The target is an ATP-cone domain-containing protein from unclassified Candidatus Saccharibacteria.

Target sequence: MNMGGPITHVVKNSHHRHPEPFDREKLHKSIVAACLSSGAPAGHAESMARRVVGEVEAWVESRPEVTSNDIRRVASQGLRTYHPDASFLYEHHRSTL

Starting antibody Fv, with heavy (H:) and light (L:) chains each numbered sequentially: VH: QVQLQESGPGLVKPSETLSLTCTVSGFSVRMAFLHWVRQAPGKGLEWLGVIYNDGSTDYNTPFTSRLTISVDTSKNQFSLKLSSVTAADTAVYYCAREHWSALDHWGQGTLVTVSS VL: EIVLTQSPDFQSVTPKEKVTITCRASQSVGNLLHWYQQKPDQSPKLLIKHVSQSVSGIPSRFSGSGSGTDFTLTINSLEAEDAATYYCQQAFGEPLTFGQGTKLEIK

Modelled complex:
């Protein structure tokens, strides 16, 4: 049962002014993509992504709003601990906002 | 401050189910990665498994058919059930929290003896 | 499964000496290698994380180094309270695994 987990809104710095709920699946896919591009095996990519996403969720738990740049920064810093090459790719593949 | 404490029966009969609860404070179980690790008397540390904040689990291979880790968010607890126990399951059982891959806080441990 | 092999299994040591404990992984574990200290009748305590990062509350005489598959825990000036068993642990792949432990005793 979902116990009403954190509903932290992500504020975009571009064309939209409507905050969105934190999208863990979008972050997960971005981390997996960066890990695969750095040559990590698929199983390892999934494991790292699961851990990074979970830690980012824990970081935002008590915050009502964060920016997409905040999320990218925290995820990148954490991924750097796990896989520096993937972190580099994640930082350089982020979308223009 | 972060604290974890194991509780449950210290004596379990062979073939029965070992059931333990870890009560935590200072953080929410729904936003944490939570592990069980055990240590047979005089032996090293053996990882049993983890429950992630999305409710998914991973278990060490020898335990996949016998181990269940679950969370109770309303009580801020998580638990371990290990079925069909034998004397080989006699150990001190620890719960622990993962933070950025390291197990940064551990419970005090509880000895479970499987008597024949 | 990633096997961690520690050396030595046991060492009797004199206070004030430098002690090194090694941990070798059966494959690269990146930076996901942590060290724990377990004193008699106590739970493990995180000592060093991510190979070489200090942990709050841990004396500076403890340090870690290494990369890839070969890692070292160093105690620069051993104190009597450091009598304990030390474990390395990898978090690179599941199942998570620990080294077999290195027991230090004081002469």

Structures and outcomes alike are computed predictions, not assay results.

The first trial tries H:Ser56→Ile, and predicted binding rises. In CDR-H2, the serine only grazes target Arg50, while isoleucine packs against it, plausibly because a hydrophobic side chain suits arginine's long carbon stem. That arginine also switches its salt bridge from H:Asp58 to H:Asp54. This variant becomes the incumbent, the design that the next trial builds on and is compared with.

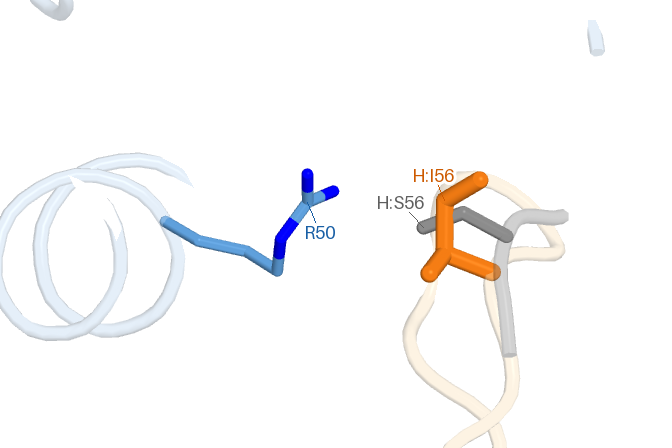
H:Ser56→Ile beside target Arg50, with the old side chain gray, the new one orange and the target blue. Only one of the repeated predictions is pictured each time, with dashes for its possible hydrogen bonds; the text goes by what most predictions agree on, which may be fewer bonds.

What H:Asp54→Gly does is reduce predicted binding. Glycine has no charge to offer target Arg50, so the salt bridge disappears. Nearby, H:Ile56 comes off that arginine and H:Asn53 loses its hydrogen bond to target Glu57, suggesting that the aspartate helps seat the whole loop. The incumbent stays.

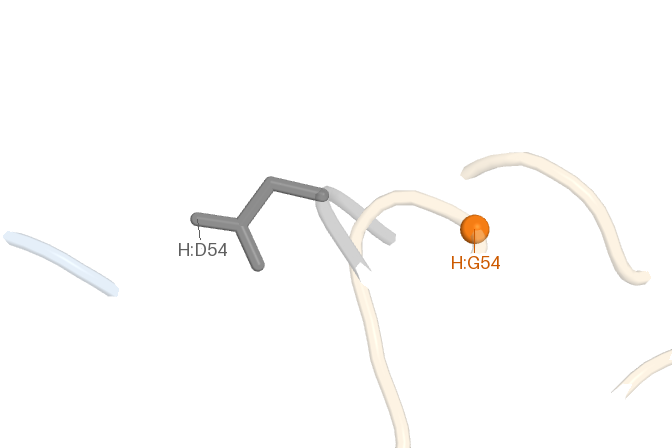
H:Asp54→Gly, with the old binder laid onto the new pose and no target residue close enough to draw.

The combined effect of H:Met31→Leu and L:Asn31→Ser is better modelled binding. In CDR-H1, leucine rests against target Glu57, Ala58 and Glu61, just as methionine does. In CDR-L1, serine turns a glancing contact into a hydrogen bond to the backbone of target Thr81. Either mutation could be responsible, and both carry forward.

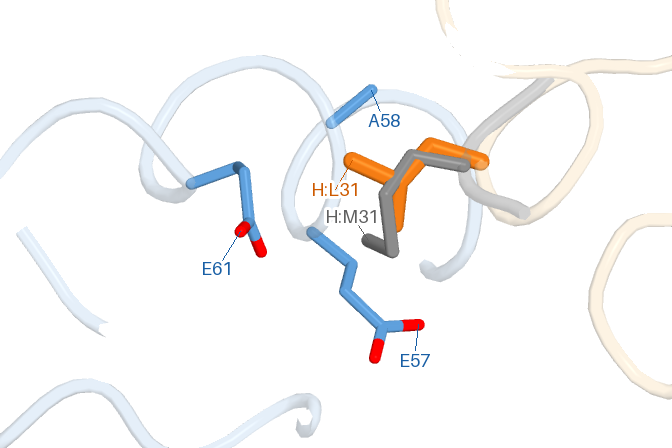
H:Met31→Leu with target Glu57, Ala58 and Glu61.

As for H:Glu98→Trp with H:Ser101→Phe, predicted binding suffers badly. Both rings find new contacts from CDR-H3, but the glutamate's salt bridge to target Arg51 goes, and H:Trp100 shifts away from target Val52 and Tyr82. Lost charge pairing, crowding or both may be the cause. Neither mutation is kept.

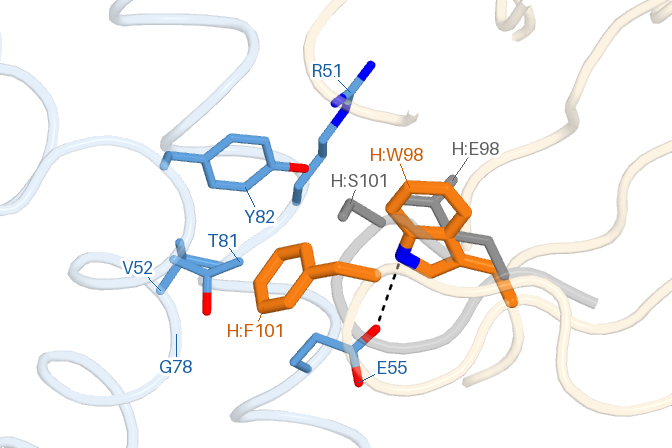
H:Glu98→Trp and H:Ser101→Phe among target Arg51, Val52, Glu55, Gly78, Thr81 and Tyr82.

A quick pass on L:Phe92→Tyr: it seems neutral for predicted binding. Either ring in CDR-L3 lies against target His44. The variant adds a backbone hydrogen bond to that histidine without evident benefit, so phenylalanine stays.

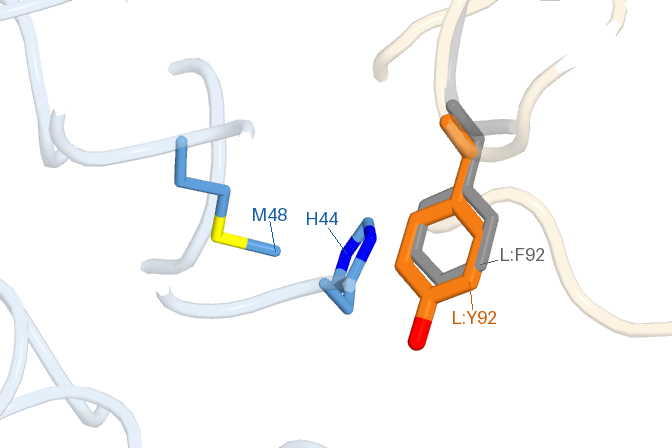
L:Phe92→Tyr near target His44 and Met48.

The next trial tries H:Phe33→Glu, and modelled binding drops sharply. This CDR-H1 phenylalanine covers Arg51, Gly54 and Glu55 on a target helix. Glutamate gives up that packing and brings a negative charge close to target Glu55, making repulsion a likely culprit. The incumbent holds.

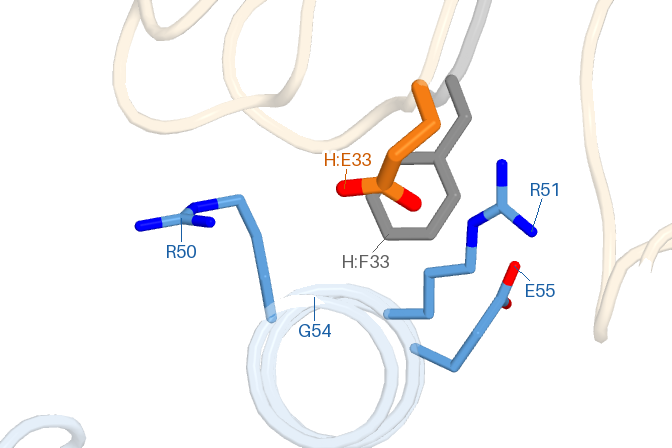
H:Phe33→Glu with target Arg50, Arg51, Gly54 and Glu55.

What the reversal H:Ile56→Ser does is weaken predicted binding. Serine hydrogen-bonds to target Arg50 in place of packing against it, and the arginine's salt bridge moves from H:Asp54 back to H:Asp58. The polar contact appears to be a poor substitute for the hydrophobic one, and isoleucine remains.

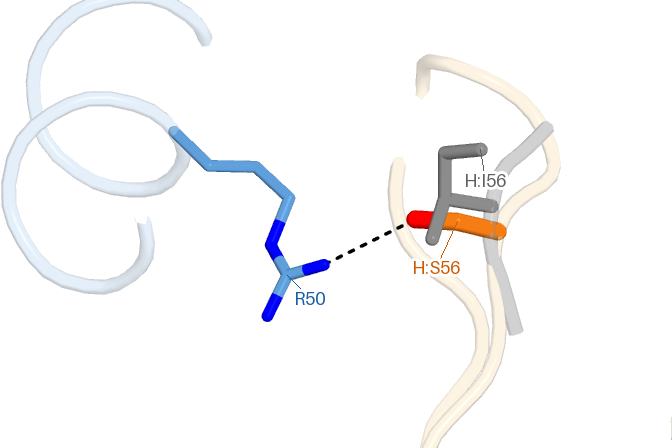
H:Ile56→Ser beside target Arg50.

The effect of H:Leu31→Arg with L:Ala91→Leu is a large fall in computed binding. Arginine still touches target Glu61, but loses the packing against target Glu57 and Ala58 and forms no salt bridge despite its acidic neighbours. In CDR-L3, the new leucine packs against target Arg51, replacing a backbone hydrogen bond. The two contributions cannot be separated, and both mutations are dropped.

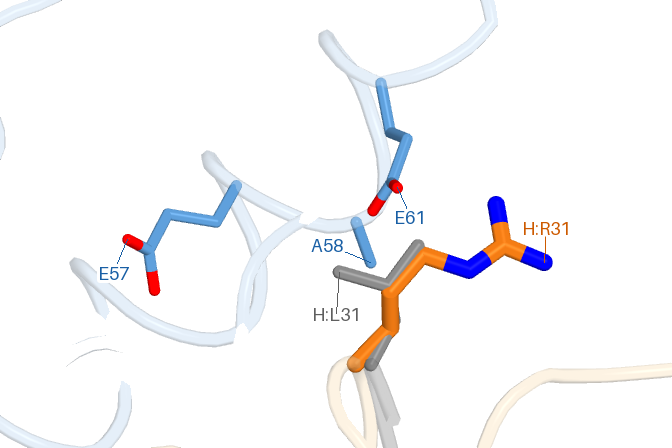
H:Leu31→Arg with target Glu57, Ala58 and Glu61.

When it comes to H:Asp54→Lys, predicted binding suffers heavily. The salt bridge to target Arg50 is lost, as is the packing from H:Ile56, and lysine merely brushes target Glu57. Together with the glycine result, this suggests that removing the negative charge is costly and reversing it costlier. Aspartate stays.

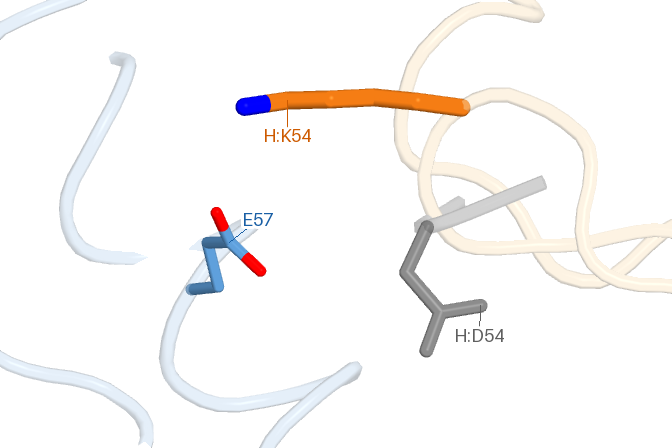
H:Asp54→Lys near target Glu57, with the old binder laid onto the new pose.

A quick look at L:Leu32→Ala: it seems to help binding in the model. Leucine contacts target Thr81 and Tyr82, whereas alanine keeps only the tyrosine. Next door, L:Ser31 gains a backbone-to-backbone hydrogen bond with target Thr81, so the smaller side chain may let CDR-L1 settle closer. H:Trp100 also trades target Val52 and Tyr82 for Val74, and H:Tyr52 gains a hydrogen bond to target Arg51. This is the new incumbent.

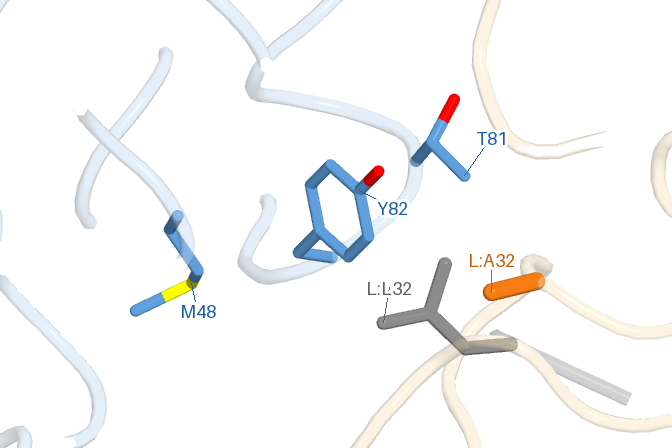
L:Leu32→Ala with target Met48, Thr81 and Tyr82.

L:Phe92→Tyr is tried again on this background, and predicted binding holds steady. Both residues pack against target His44 and Tyr82 and make the same backbone hydrogen bond to the histidine. The extra hydroxyl seems to have no job, and the mutation is not kept.

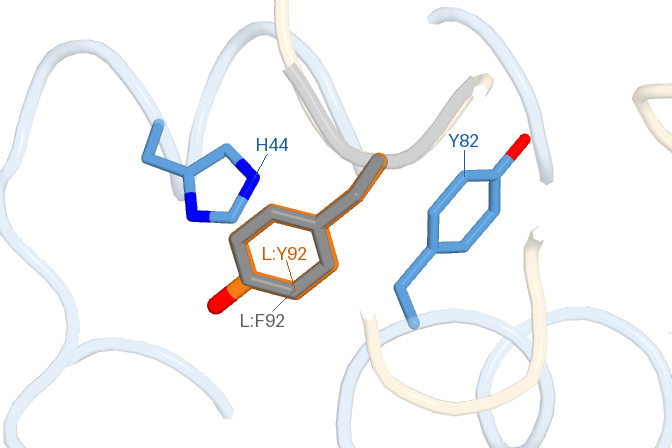
L:Phe92→Tyr beside target His44 and Tyr82.

What pairing L:Phe92→Tyr with L:Glu94→Tyr does is leave modelled binding about where it is. Contacts at L:92 are unchanged. At L:94, tyrosine leans on target Arg51, which the glutamate hardly reaches, but H:Tyr52 loses its hydrogen bond to the same arginine. The changes may offset each other, and the incumbent stands.

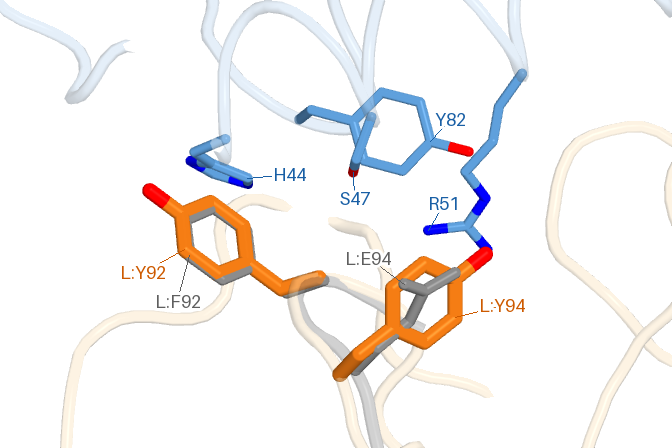
L:Phe92→Tyr and L:Glu94→Tyr with target His44, Ser47, Arg51 and Tyr82.

The effect of H:His99→Arg with H:Ser101→Gly is weaker predicted binding. Like the histidine, arginine only skims target Glu55, making no salt bridge. Glycine gives up serine's packing against target Tyr82 and may loosen CDR-H3. The trial does not isolate either mutation, and neither carries forward.

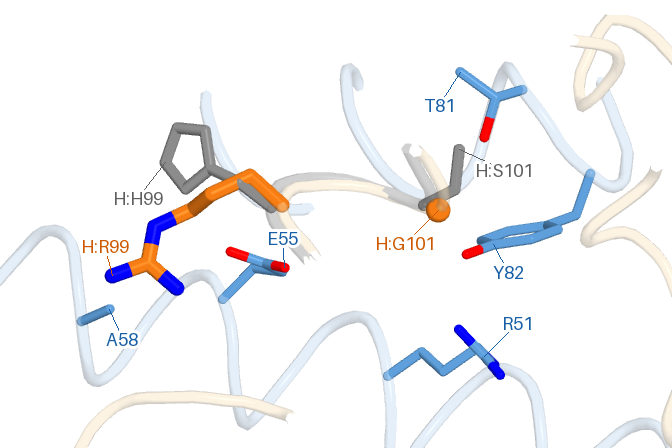
H:His99→Arg and H:Ser101→Gly with target Arg51, Glu55, Ala58, Thr81 and Tyr82.

As for H:Phe33→Met with L:Gly30→Asn, computed binding is essentially unaffected. Methionine covers the same target residues as the ring. Asparagine packs against target Tyr82 and hydrogen-bonds to its backbone, while CDR-H2 loses hydrogen bonds to target Arg51 and Glu57. Gains and losses may balance, and the incumbent is retained.

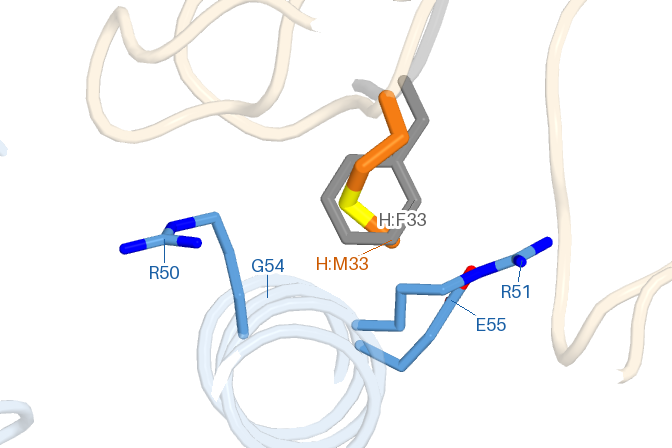
H:Phe33→Met with target Arg50, Arg51, Gly54 and Glu55.

A quick pass on H:Phe33→Gly: predicted binding seems about the same, so phenylalanine stays. The ring's packing on the target helix vanishes, and small gains elsewhere, such as a hydrogen bond from L:Glu94 to target Ser47, do not clearly explain the tolerance. The result suggests that glutamate's problem here is its charge more than the missing ring.

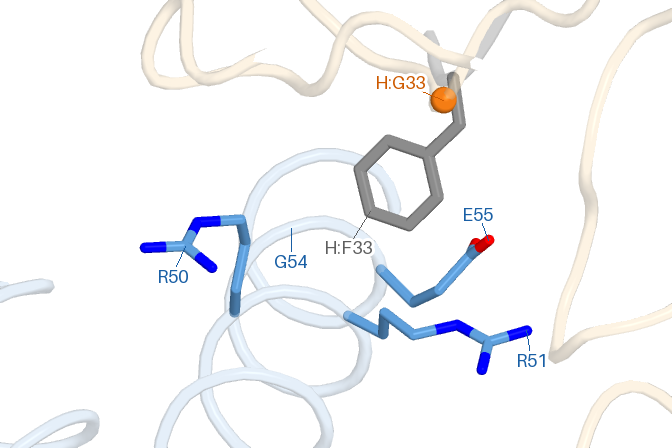
H:Phe33→Gly with target Arg50, Arg51, Gly54 and Glu55.

Next comes H:Phe33→Asp with H:Tyr52→Gln, and predicted binding drops steeply. In the incumbent, the tyrosine lies against target Arg50 and Arg51 and hydrogen-bonds to the latter. The variant cannot be placed reliably, so its contacts are unknown. An acid near target Glu55 would fit the earlier glutamate result, but losing the tyrosine may matter too. Both mutations are discarded.

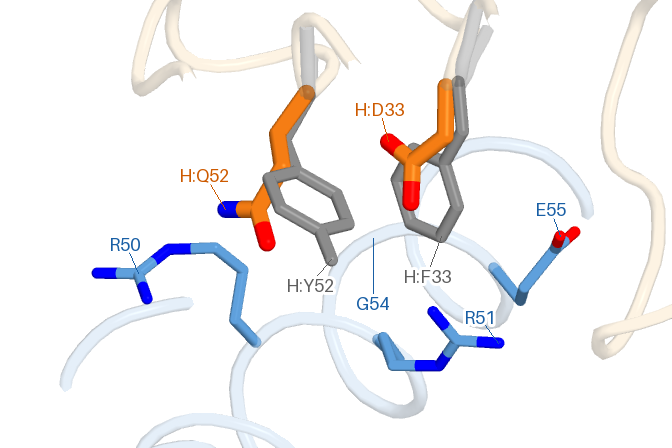
H:Phe33→Asp and H:Tyr52→Gln laid onto the earlier design's pose, with target Arg50, Arg51, Gly54 and Glu55.

What H:Asp104→Glu and L:Ala32→Leu do together is reduce predicted binding. Neither acid at H:104, in CDR-H3, makes a lasting target contact. Leucine still touches target Tyr82, but L:Ser31 loses its backbone-to-backbone bond with target Thr81 and H:Trp100 shifts back. This mirrors the earlier single mutation at L:32, making leucine the likelier cause. The incumbent stays.

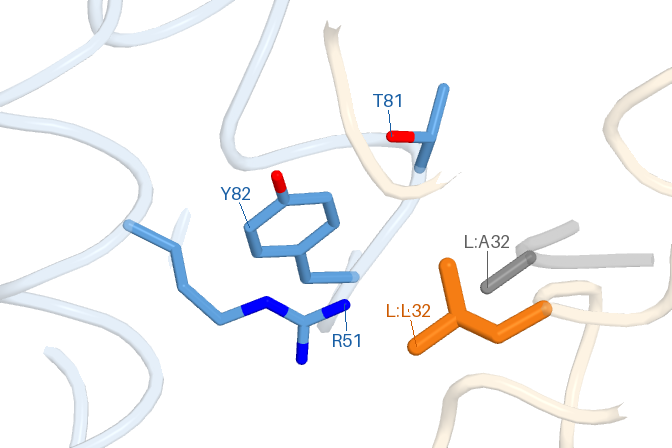
L:Ala32→Leu with target Arg51, Thr81 and Tyr82.

The best design overall carries H:Met31→Leu, H:Ser56→Ile, L:Asn31→Ser and L:Leu32→Ala. It is predicted to bind far better than the start, and its interface is modelled with confidence.

Final sequence: VH: QVQLQESGPGLVKPSETLSLTCTVSGFSVRLAFLHWVRQAPGKGLEWLGVIYNDGITDYNTPFTSRLTISVDTSKNQFSLKLSSVTAADTAVYYCAREHWSALDHWGQGTLVTVSS VL: EIVLTQSPDFQSVTPKEKVTITCRASQSVGSALHWYQQKPDQSPKLLIKHVSQSVSGIPSRFSGSGSGTDFTLTINSLEAEDAATYYCQQAFGEPLTFGQGTKLEIK

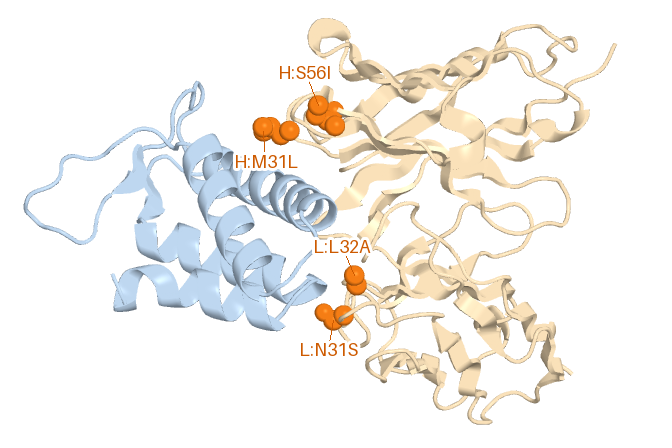
The whole final complex, with the target pale blue, the binder pale orange and the side chains that differ from the start as orange spheres.

For this target, the predictions favor a binder that matches the charges along a helix. On its basic stretch, target Arg50 pairs with an acid at H:54 and a hydrophobic side chain at H:56, target Arg51 pairs with H:Glu98, and H:Tyr52 lies against both arginines. On its acidic stretch, H:Asn53 hydrogen-bonds to target Glu57, while H:Arg30 and H:Leu31 meet target Glu61. H:Trp100 supplies a broad aromatic face to target Glu55, Val56, Val74 and Gly78, although, like H:Arg30 and H:Asn53, it is never varied.

Around target Thr81 and Tyr82, the favored design uses small residues: alanine at L:32, which has the clearest support, and serines at L:31 and H:101. Phenylalanine and tyrosine serve equally well at L:92, against target His44, and H:33 tolerates phenylalanine, methionine or even glycine.

The predictions argue against an acid at H:33, removing or reversing the charge at H:54, serine at H:56 and leucine at L:32. On the evidence of paired mutations only, they also disfavor large rings at H:98 and H:101, arginine at H:31 with leucine at L:91, and arginine at H:99 with glycine at H:101.